Scientist: The target is an Xre family transcriptional regulator from Monoglobus pectinilyticus, or possibly one domain of it. Its site is mostly helical, with some adjoining loops. The binder is an antibody Fv.

Target sequence: MINKNNQQIIKTVLSEILLSKRKEYKLTQEAMAHKCHITCRSYVNLENAVSIPSTPTFINILIICDIDPGEFIKKLKNAGDYT

Starting Fv: VH: QVQLPESGPRLVKPSETLSLTCSVSGESINSAGPGWTWIRQHPGKGLEWIGNISFAGLEYYSPSLKTRLTISIDTSKNQFYLRLNSATAADTAVYYCARAGREYADDDVVYEVVQVWGQGTTVTVSS VL: DIVMTQSPLSLPVTPGEPASISCRSSQSLDLDEDVSALDWYLQKPGQSPQLLIYLDSYRFSGVPDRFSGSGSGTYFTLKISRVEAEDVGVYYCMQDFSVTLTFGQGTKVEIK

Colleague: Every structure and outcome here is a computed prediction, with no assay behind it. Numbering is sequential along each chain, not an antibody scheme. Binder residues carry VH or VL, and the rest are the target's. Each mutant builds on the reference, the best design so far.

Scientist: Take VH Y60->W + VL F97->R + VL V99->D. The tyrosine hydrogen-bonds to S20, the phenylalanine lies against K26 and the valine against K23. Does binding get worse or better?

Colleague: Worse, most likely. The complex has no reliable placement, so any reason is an inference, but two nonpolar contacts become charged, and arginine may be repelled by K26.

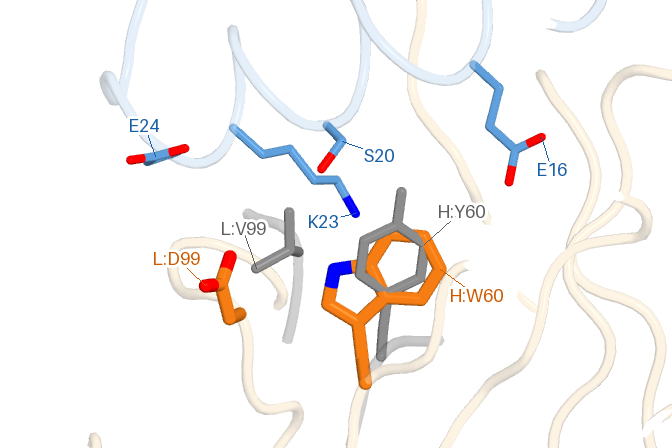
VH Y60->W and VL V99->D near E16, S20, K23 and E24, with old side chains gray, new ones orange and target residues blue. Dashes in these pictures mark polar contacts in a single prediction; a bond that most other predictions lack is treated as absent in the text.

Scientist: I'm deciding whether to order VH R102->G + VL V99->L. The arginine, in CDR-H3, hydrogen-bonds to S15 and the N48 backbone, and the valine rests on K23. Better or worse than the reference?

Colleague: Worse; predicted binding drops, and the docking is uncertain. Glycine has no side chain to make those bonds, which may be the cost.

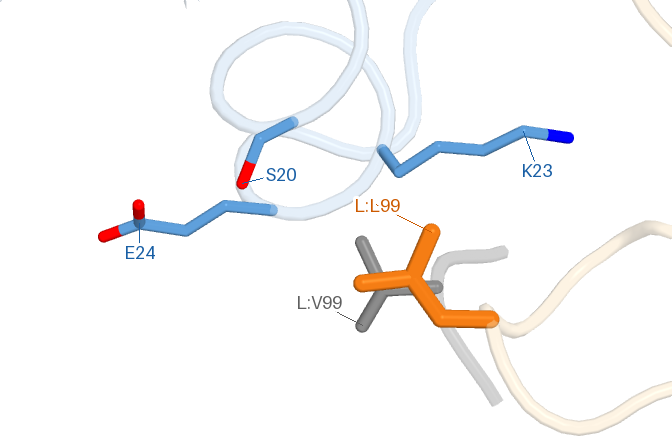
VL V99->L beside S20, K23 and E24.

Scientist: Does VH G33->T + VL S98->P give a stronger partner? The old residues only graze T12 and K23, respectively.

Colleague: No, a weaker one is predicted, with no dependable pose. Losing glycine and adding proline both restrict the backbone, which might disturb the loops.

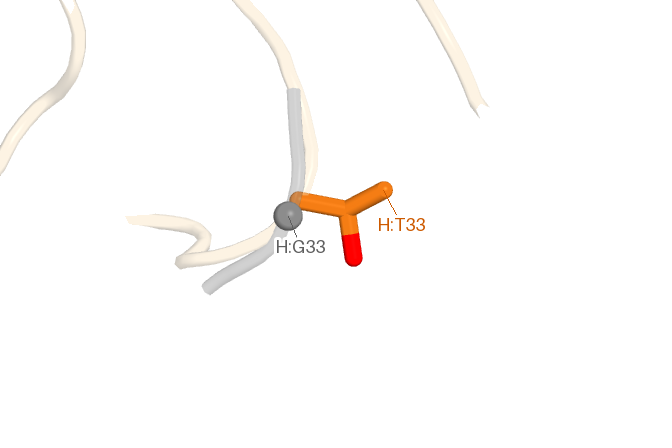
VH G33->T overlaid on the reference pose, with no target residue near enough to draw.

Scientist: What about VH A56->Y + VH D108->Y + VL D96->V? Their backbones hydrogen-bond to E16, N48 and K23, in that order. The alanine also touches V13, and VL D96 forms a salt bridge with K23.

Colleague: Most likely worse, and the arrangement is unresolved. Valine cannot keep the salt bridge, and tyrosine may be too bulky beside V13.

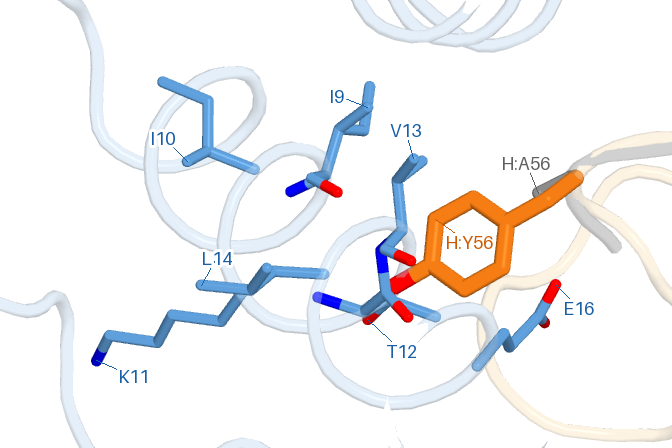
VH A56->Y overlaid on the reference pose, near T12, V13 and E16.

Scientist: Should I order VH S54->H + VH R102->K + VL S98->R? The VH serine hydrogen-bonds to E16, the arginine links S15 and N48, and the VL serine brushes K23.

Colleague: Predicted binding drops, with no trustworthy complex. Lysine keeps the charge but lacks arginine's branched array of hydrogen-bond donors, though either other mutation could be responsible.

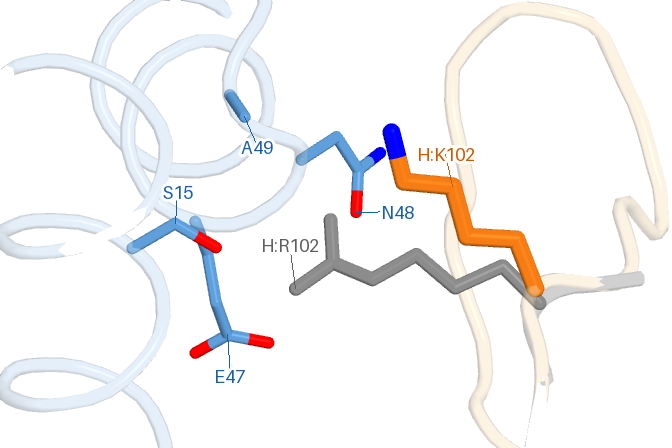
VH R102->K overlaid on the reference pose, near S15, E47 and N48.

Scientist: With the same contacts at stake, is VH S54->E + VH R102->Y + VL S98->R a stronger partner?

Colleague: No, it is expected to be weaker, and its position is unclear. Glutamate near E16 and arginine near K23 could each bring like charges together.

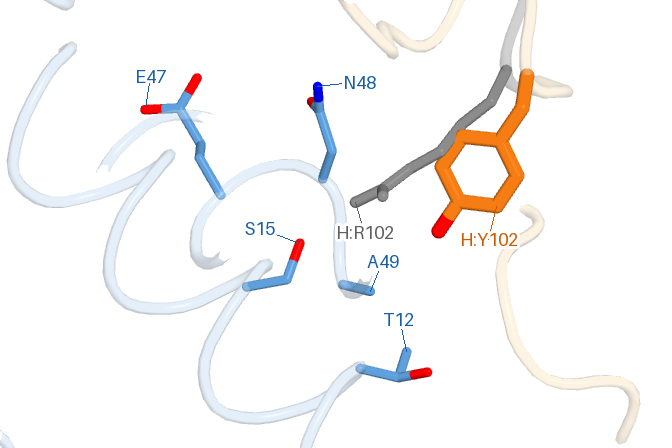
VH R102->Y overlaid on the reference pose, near S15, E47 and N48.

Scientist: Is VH A32->V + VH R102->G + VL S98->A worse or better? The alanine skims T12, the serine skims K23, and the arginine bonds to S15 and N48.

Colleague: Worse, most likely, again without a settled pose. Losing the arginine is my main suspect, since the other positions make so little contact.

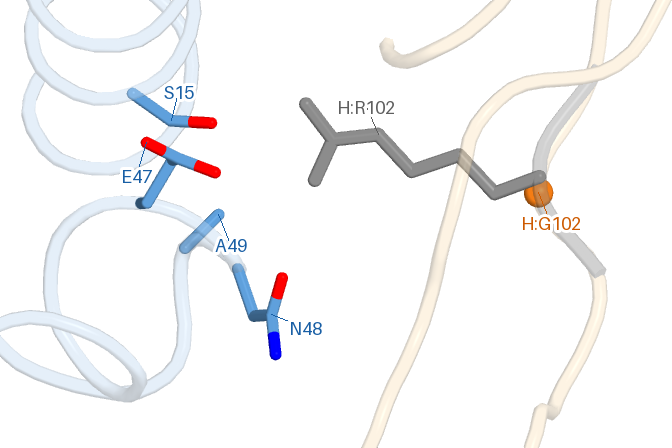
VH R102->G overlaid on the reference pose, near S15, E47 and N48.

Scientist: I'm considering VL D30->T + VL S98->W, where the old residues just reach T28 and K23. How does it compare?

Colleague: Modelled binding falls, and the docking is doubtful. Such faint contacts explain little, though tryptophan may crowd the end of the target helix.

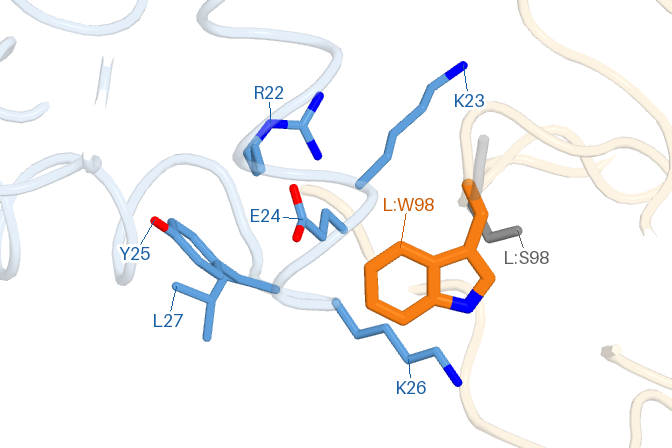
VL S98->W overlaid on the reference pose, near K23, E24 and K26.

Scientist: Does VH Y60->H + VH Y111->D + VL S98->A make a stronger partner? VH Y60 rests on and bonds to S20, VH Y111 has no lasting contact, and the serine grazes K23.

Colleague: Yes, a far stronger one in the prediction, and it becomes the reference. VH H60 keeps the S20 bond, VH D111 forms a salt bridge with K23, and VL A98 sits against K26. VL F97 gains L27, VL V99 gains E24, and VH V110 shifts from N48 to E47, while backbone bonds to E16 and Q29 go. Charge pairing and a closer CDR-L3 fit plausibly help, but no mutation is isolated.

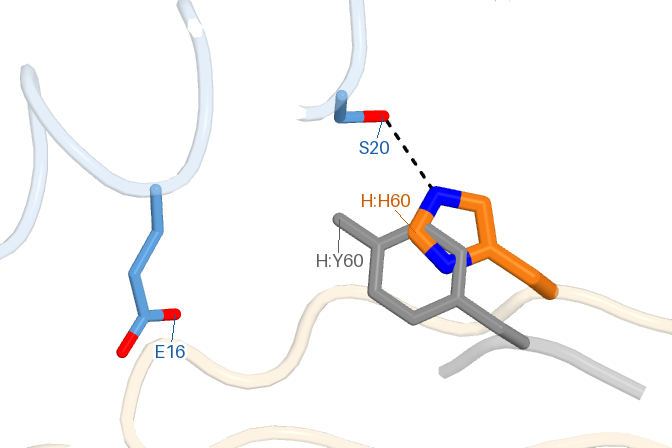
VH Y60->H beside E16 and S20.

Scientist: Is VH A56->I + VH D108->L worse or better? The alanine touches V13, with a backbone bond to E16. The aspartate now pairs with R41, with a backbone bond to N48.

Colleague: Better, most likely, and both carry forward. VH I56 covers V13 and E16, its backbone bonding to K75, while VH L108 only brushes Q29. VH R102 gains a salt bridge with E16, which loses its bond to VH S54. Isoleucine may fill the space beside V13 well enough to offset the lost contacts.

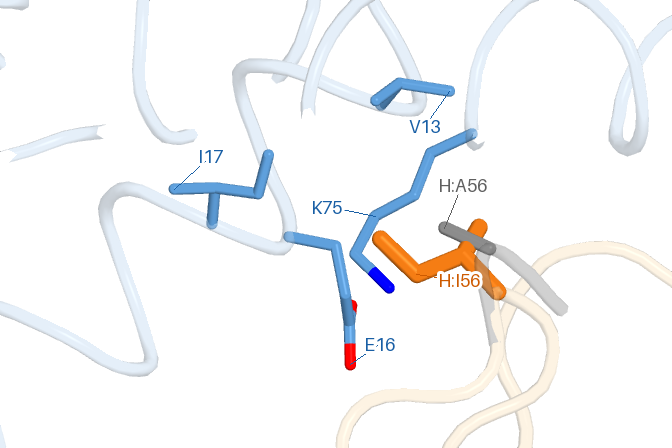
VH A56->I among V13, E16, I17 and K75.

Scientist: Should I order VH N30->T + VH R102->S + VH Y104->W? The asparagine has no stable contact, the arginine now engages S15, E16 and the E47 backbone, and the tyrosine lies on N48.

Colleague: Predicted binding drops sharply, with no credible placement. Serine is probably too short to bridge the two target segments.

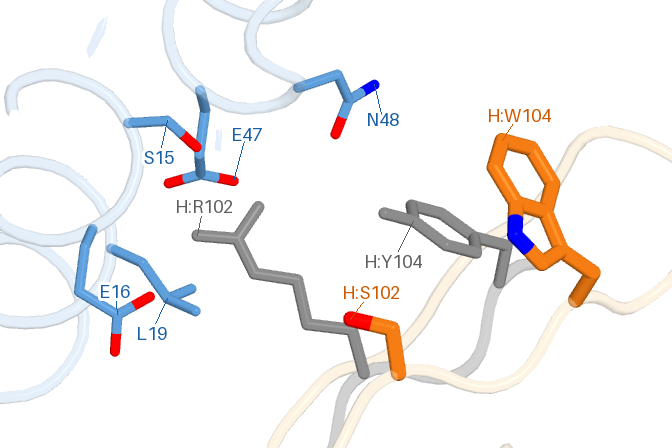
VH R102->S and VH Y104->W overlaid on the reference pose, near S15, E16, E47 and N48.

Scientist: Is VH R102->I + VL D96->R a stronger partner? The arginine holds that same network, and the aspartate's backbone bonds to K23.

Colleague: No, a far weaker one is predicted, its pose uncertain. Isoleucine's side chain cannot hydrogen-bond, and the new arginine may be repelled by K23.

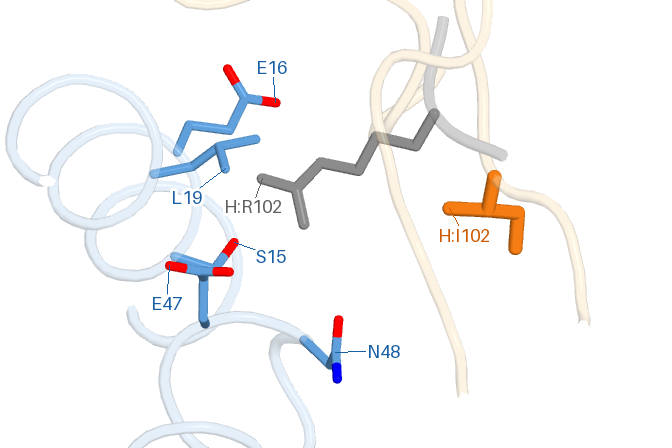
VH R102->I near S15, E16, L19, E47 and N48.

Scientist: What about VH I56->G + VH D107->E + VL F97->Y? The isoleucine covers V13 and E16 and bonds to K75. The aspartate pairs with R41 and contacts V44 and N48. The phenylalanine lies on K26 and L27.

Colleague: Much worse, most likely, with no reliable structure. Glycine gives up the V13 packing, though the two conservative swaps may also matter.

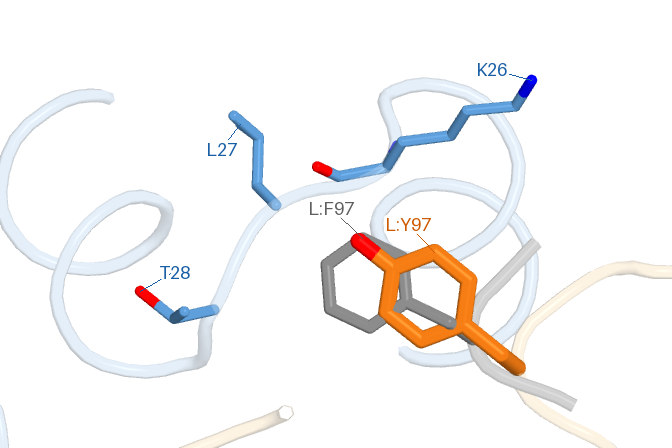
VL F97->Y beside K26, L27 and T28.

Scientist: I'm weighing VH N30->F + VL D96->Y. The asparagine makes no regular contact, and the aspartate has its backbone bond to K23. Better or worse?

Colleague: Far worse; modelled binding drops steeply. VH F30 reaches N78 and A79, but VL Y96 hardly meets K23. Despite gains elsewhere, VH L58 loses E16 and I17, and VH I56 loses its K75 bond. Contacts at the rim apparently do not repay a loosened center.

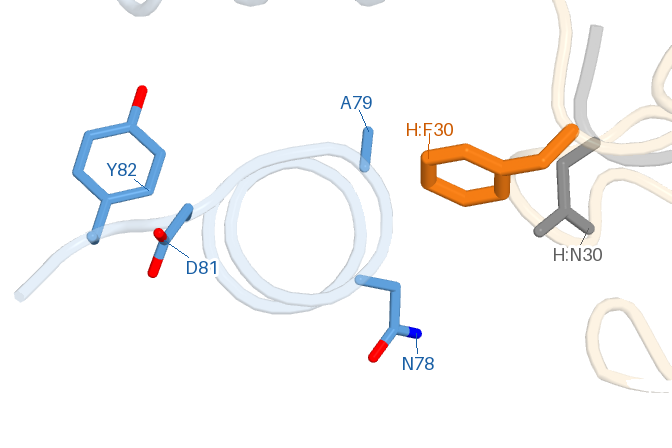
VH N30->F near N78, A79, D81 and Y82.

Scientist: Does VH R102->G + VL D30->E give a stronger partner? The arginine ties together S15, E16 and E47, and the aspartate skims T28.

Colleague: No, it is computed to be far weaker, and its docking is unresolved. The VL mutation is mild and peripheral, which points toward the missing arginine.

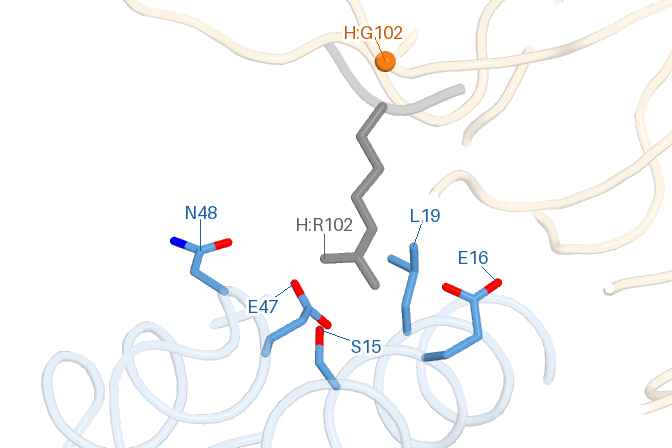
VH R102->G overlaid on the reference pose, near S15, E16, E47 and N48.

Scientist: Is VH G57->F + VH D107->A + VH V109->T worse or better? The glycine grazes K75, the aspartate engages R41, V44 and N48, and the valine's backbone bonds to R22.

Colleague: Worse, most likely. VH F57 only brushes K75 and N78, and the other two have no lasting contact. CDR-H3 seems to lose its hold, salt bridge included, for little return.

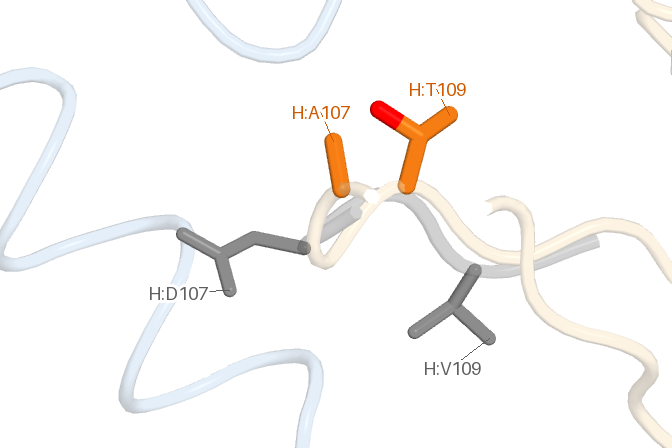
VH D107->A and VH V109->T, with the reference overlaid on the mutant's pose and no target residue near enough to draw.

Scientist: Should I order VH G33->F + VH F55->Y + VH V110->Y? VH F55 rests on T12 and E16, while the other two have no consistent contact.

Colleague: Predicted binding improves, and this becomes the reference. VH F33 covers T12, S15 and E16, with a backbone bond to E16, and VH Y55 moves to A79. VH Y110 lies on L19 and N48 and hydrogen-bonds to E47. VH Y104 bonds to N48, and VH L108 settles on V44 and N48. Rings filling unused space probably outweigh the losses, which include the VH R102 salt bridge and the VH I56 bond to K75.

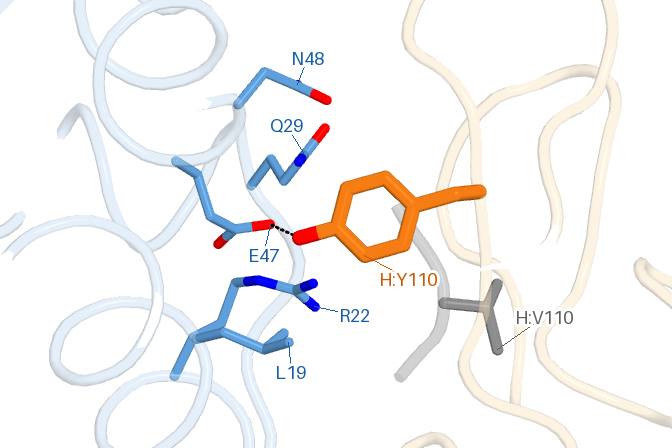
VH V110->Y near L19, R22, E47 and N48, with the earlier binder overlaid on the mutant's pose.

Scientist: Is VH A32->S + VH V109->L + VL E33->P a stronger partner? The alanine grazes T12 and E16, and the others have no stable contact.

Colleague: No, a weaker one is predicted. VH S32 makes the same faint contacts, VH L109 brushes Q29, and VL P33 adds none. VH F33 loses T12, which may contribute, but the contacts offer little explanation.

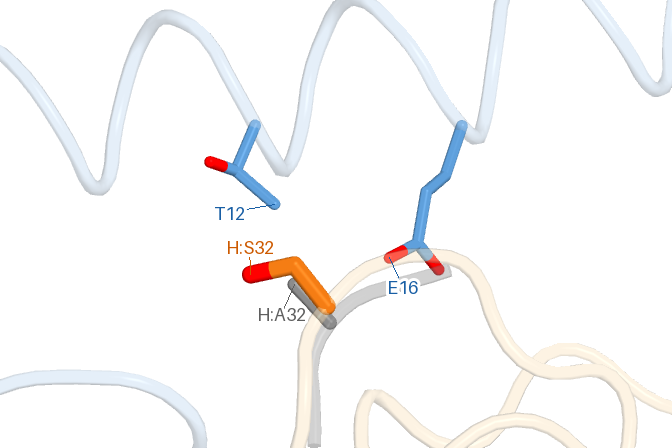
VH A32->S beside T12 and E16.

Scientist: Which design is best overall?

Colleague: The one carrying VH G33->F + VH F55->Y + VH A56->I + VH Y60->H + VH D108->L + VH V110->Y + VH Y111->D + VL S98->A. It is predicted to bind far better than the start, with a confidently modelled interface.

Its sequence: VH: QVQLPESGPRLVKPSETLSLTCSVSGESINSAFPGWTWIRQHPGKGLEWIGNISYIGLEHYSPSLKTRLTISIDTSKNQFYLRLNSATAADTAVYYCARAGREYADDLVYDEVVQVWGQGTTVTVSS VL: DIVMTQSPLSLPVTPGEPASISCRSSQSLDLDEDVSALDWYLQKPGQSPQLLIYLDSYRFSGVPDRFSGSGSGTYFTLKISRVEAEDVGVYYCMQDFAVTLTFGQGTKVEIK

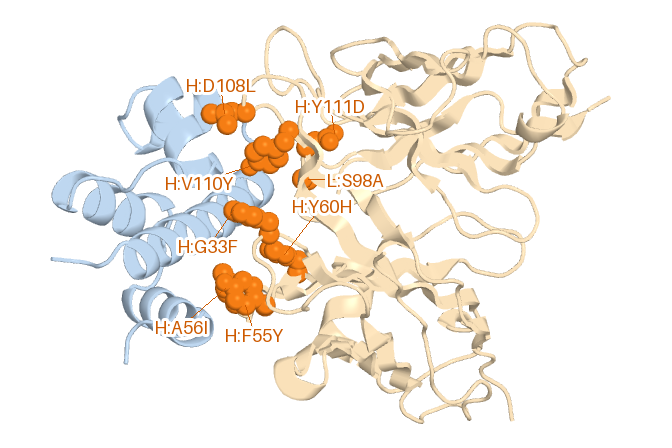
The final complex, with the target pale blue, the binder pale orange and side chains that differ from the start as orange spheres.

Scientist: So what does this target want from a binder?

Colleague: The predictions favor nonpolar cover along the T12 to I17 stretch, from aromatic VH F33 and aliphatic VH I56 and VH L58, with VH Y55 on A79 and VH H60 hydrogen-bonding to S20. In CDR-H3, they favor VH R102 linking S15 to the E47 backbone, tyrosines at VH 104 and 110 bonding to N48 and E47, and VH L108 against V44.

K23 suits acidic partners. In the final model these are VL D96 and VH E112, rather than VH D111. Nonpolar VL F97, VL A98 and VL V99 cover K23, E24, K26 and L27.

The predictions argue against replacing VH R102 or VL D96, adding positive charge near K23 and K26, and putting bulk or proline at VL 98. Every mutant combines mutations, so these preferences remain inferences about individual positions.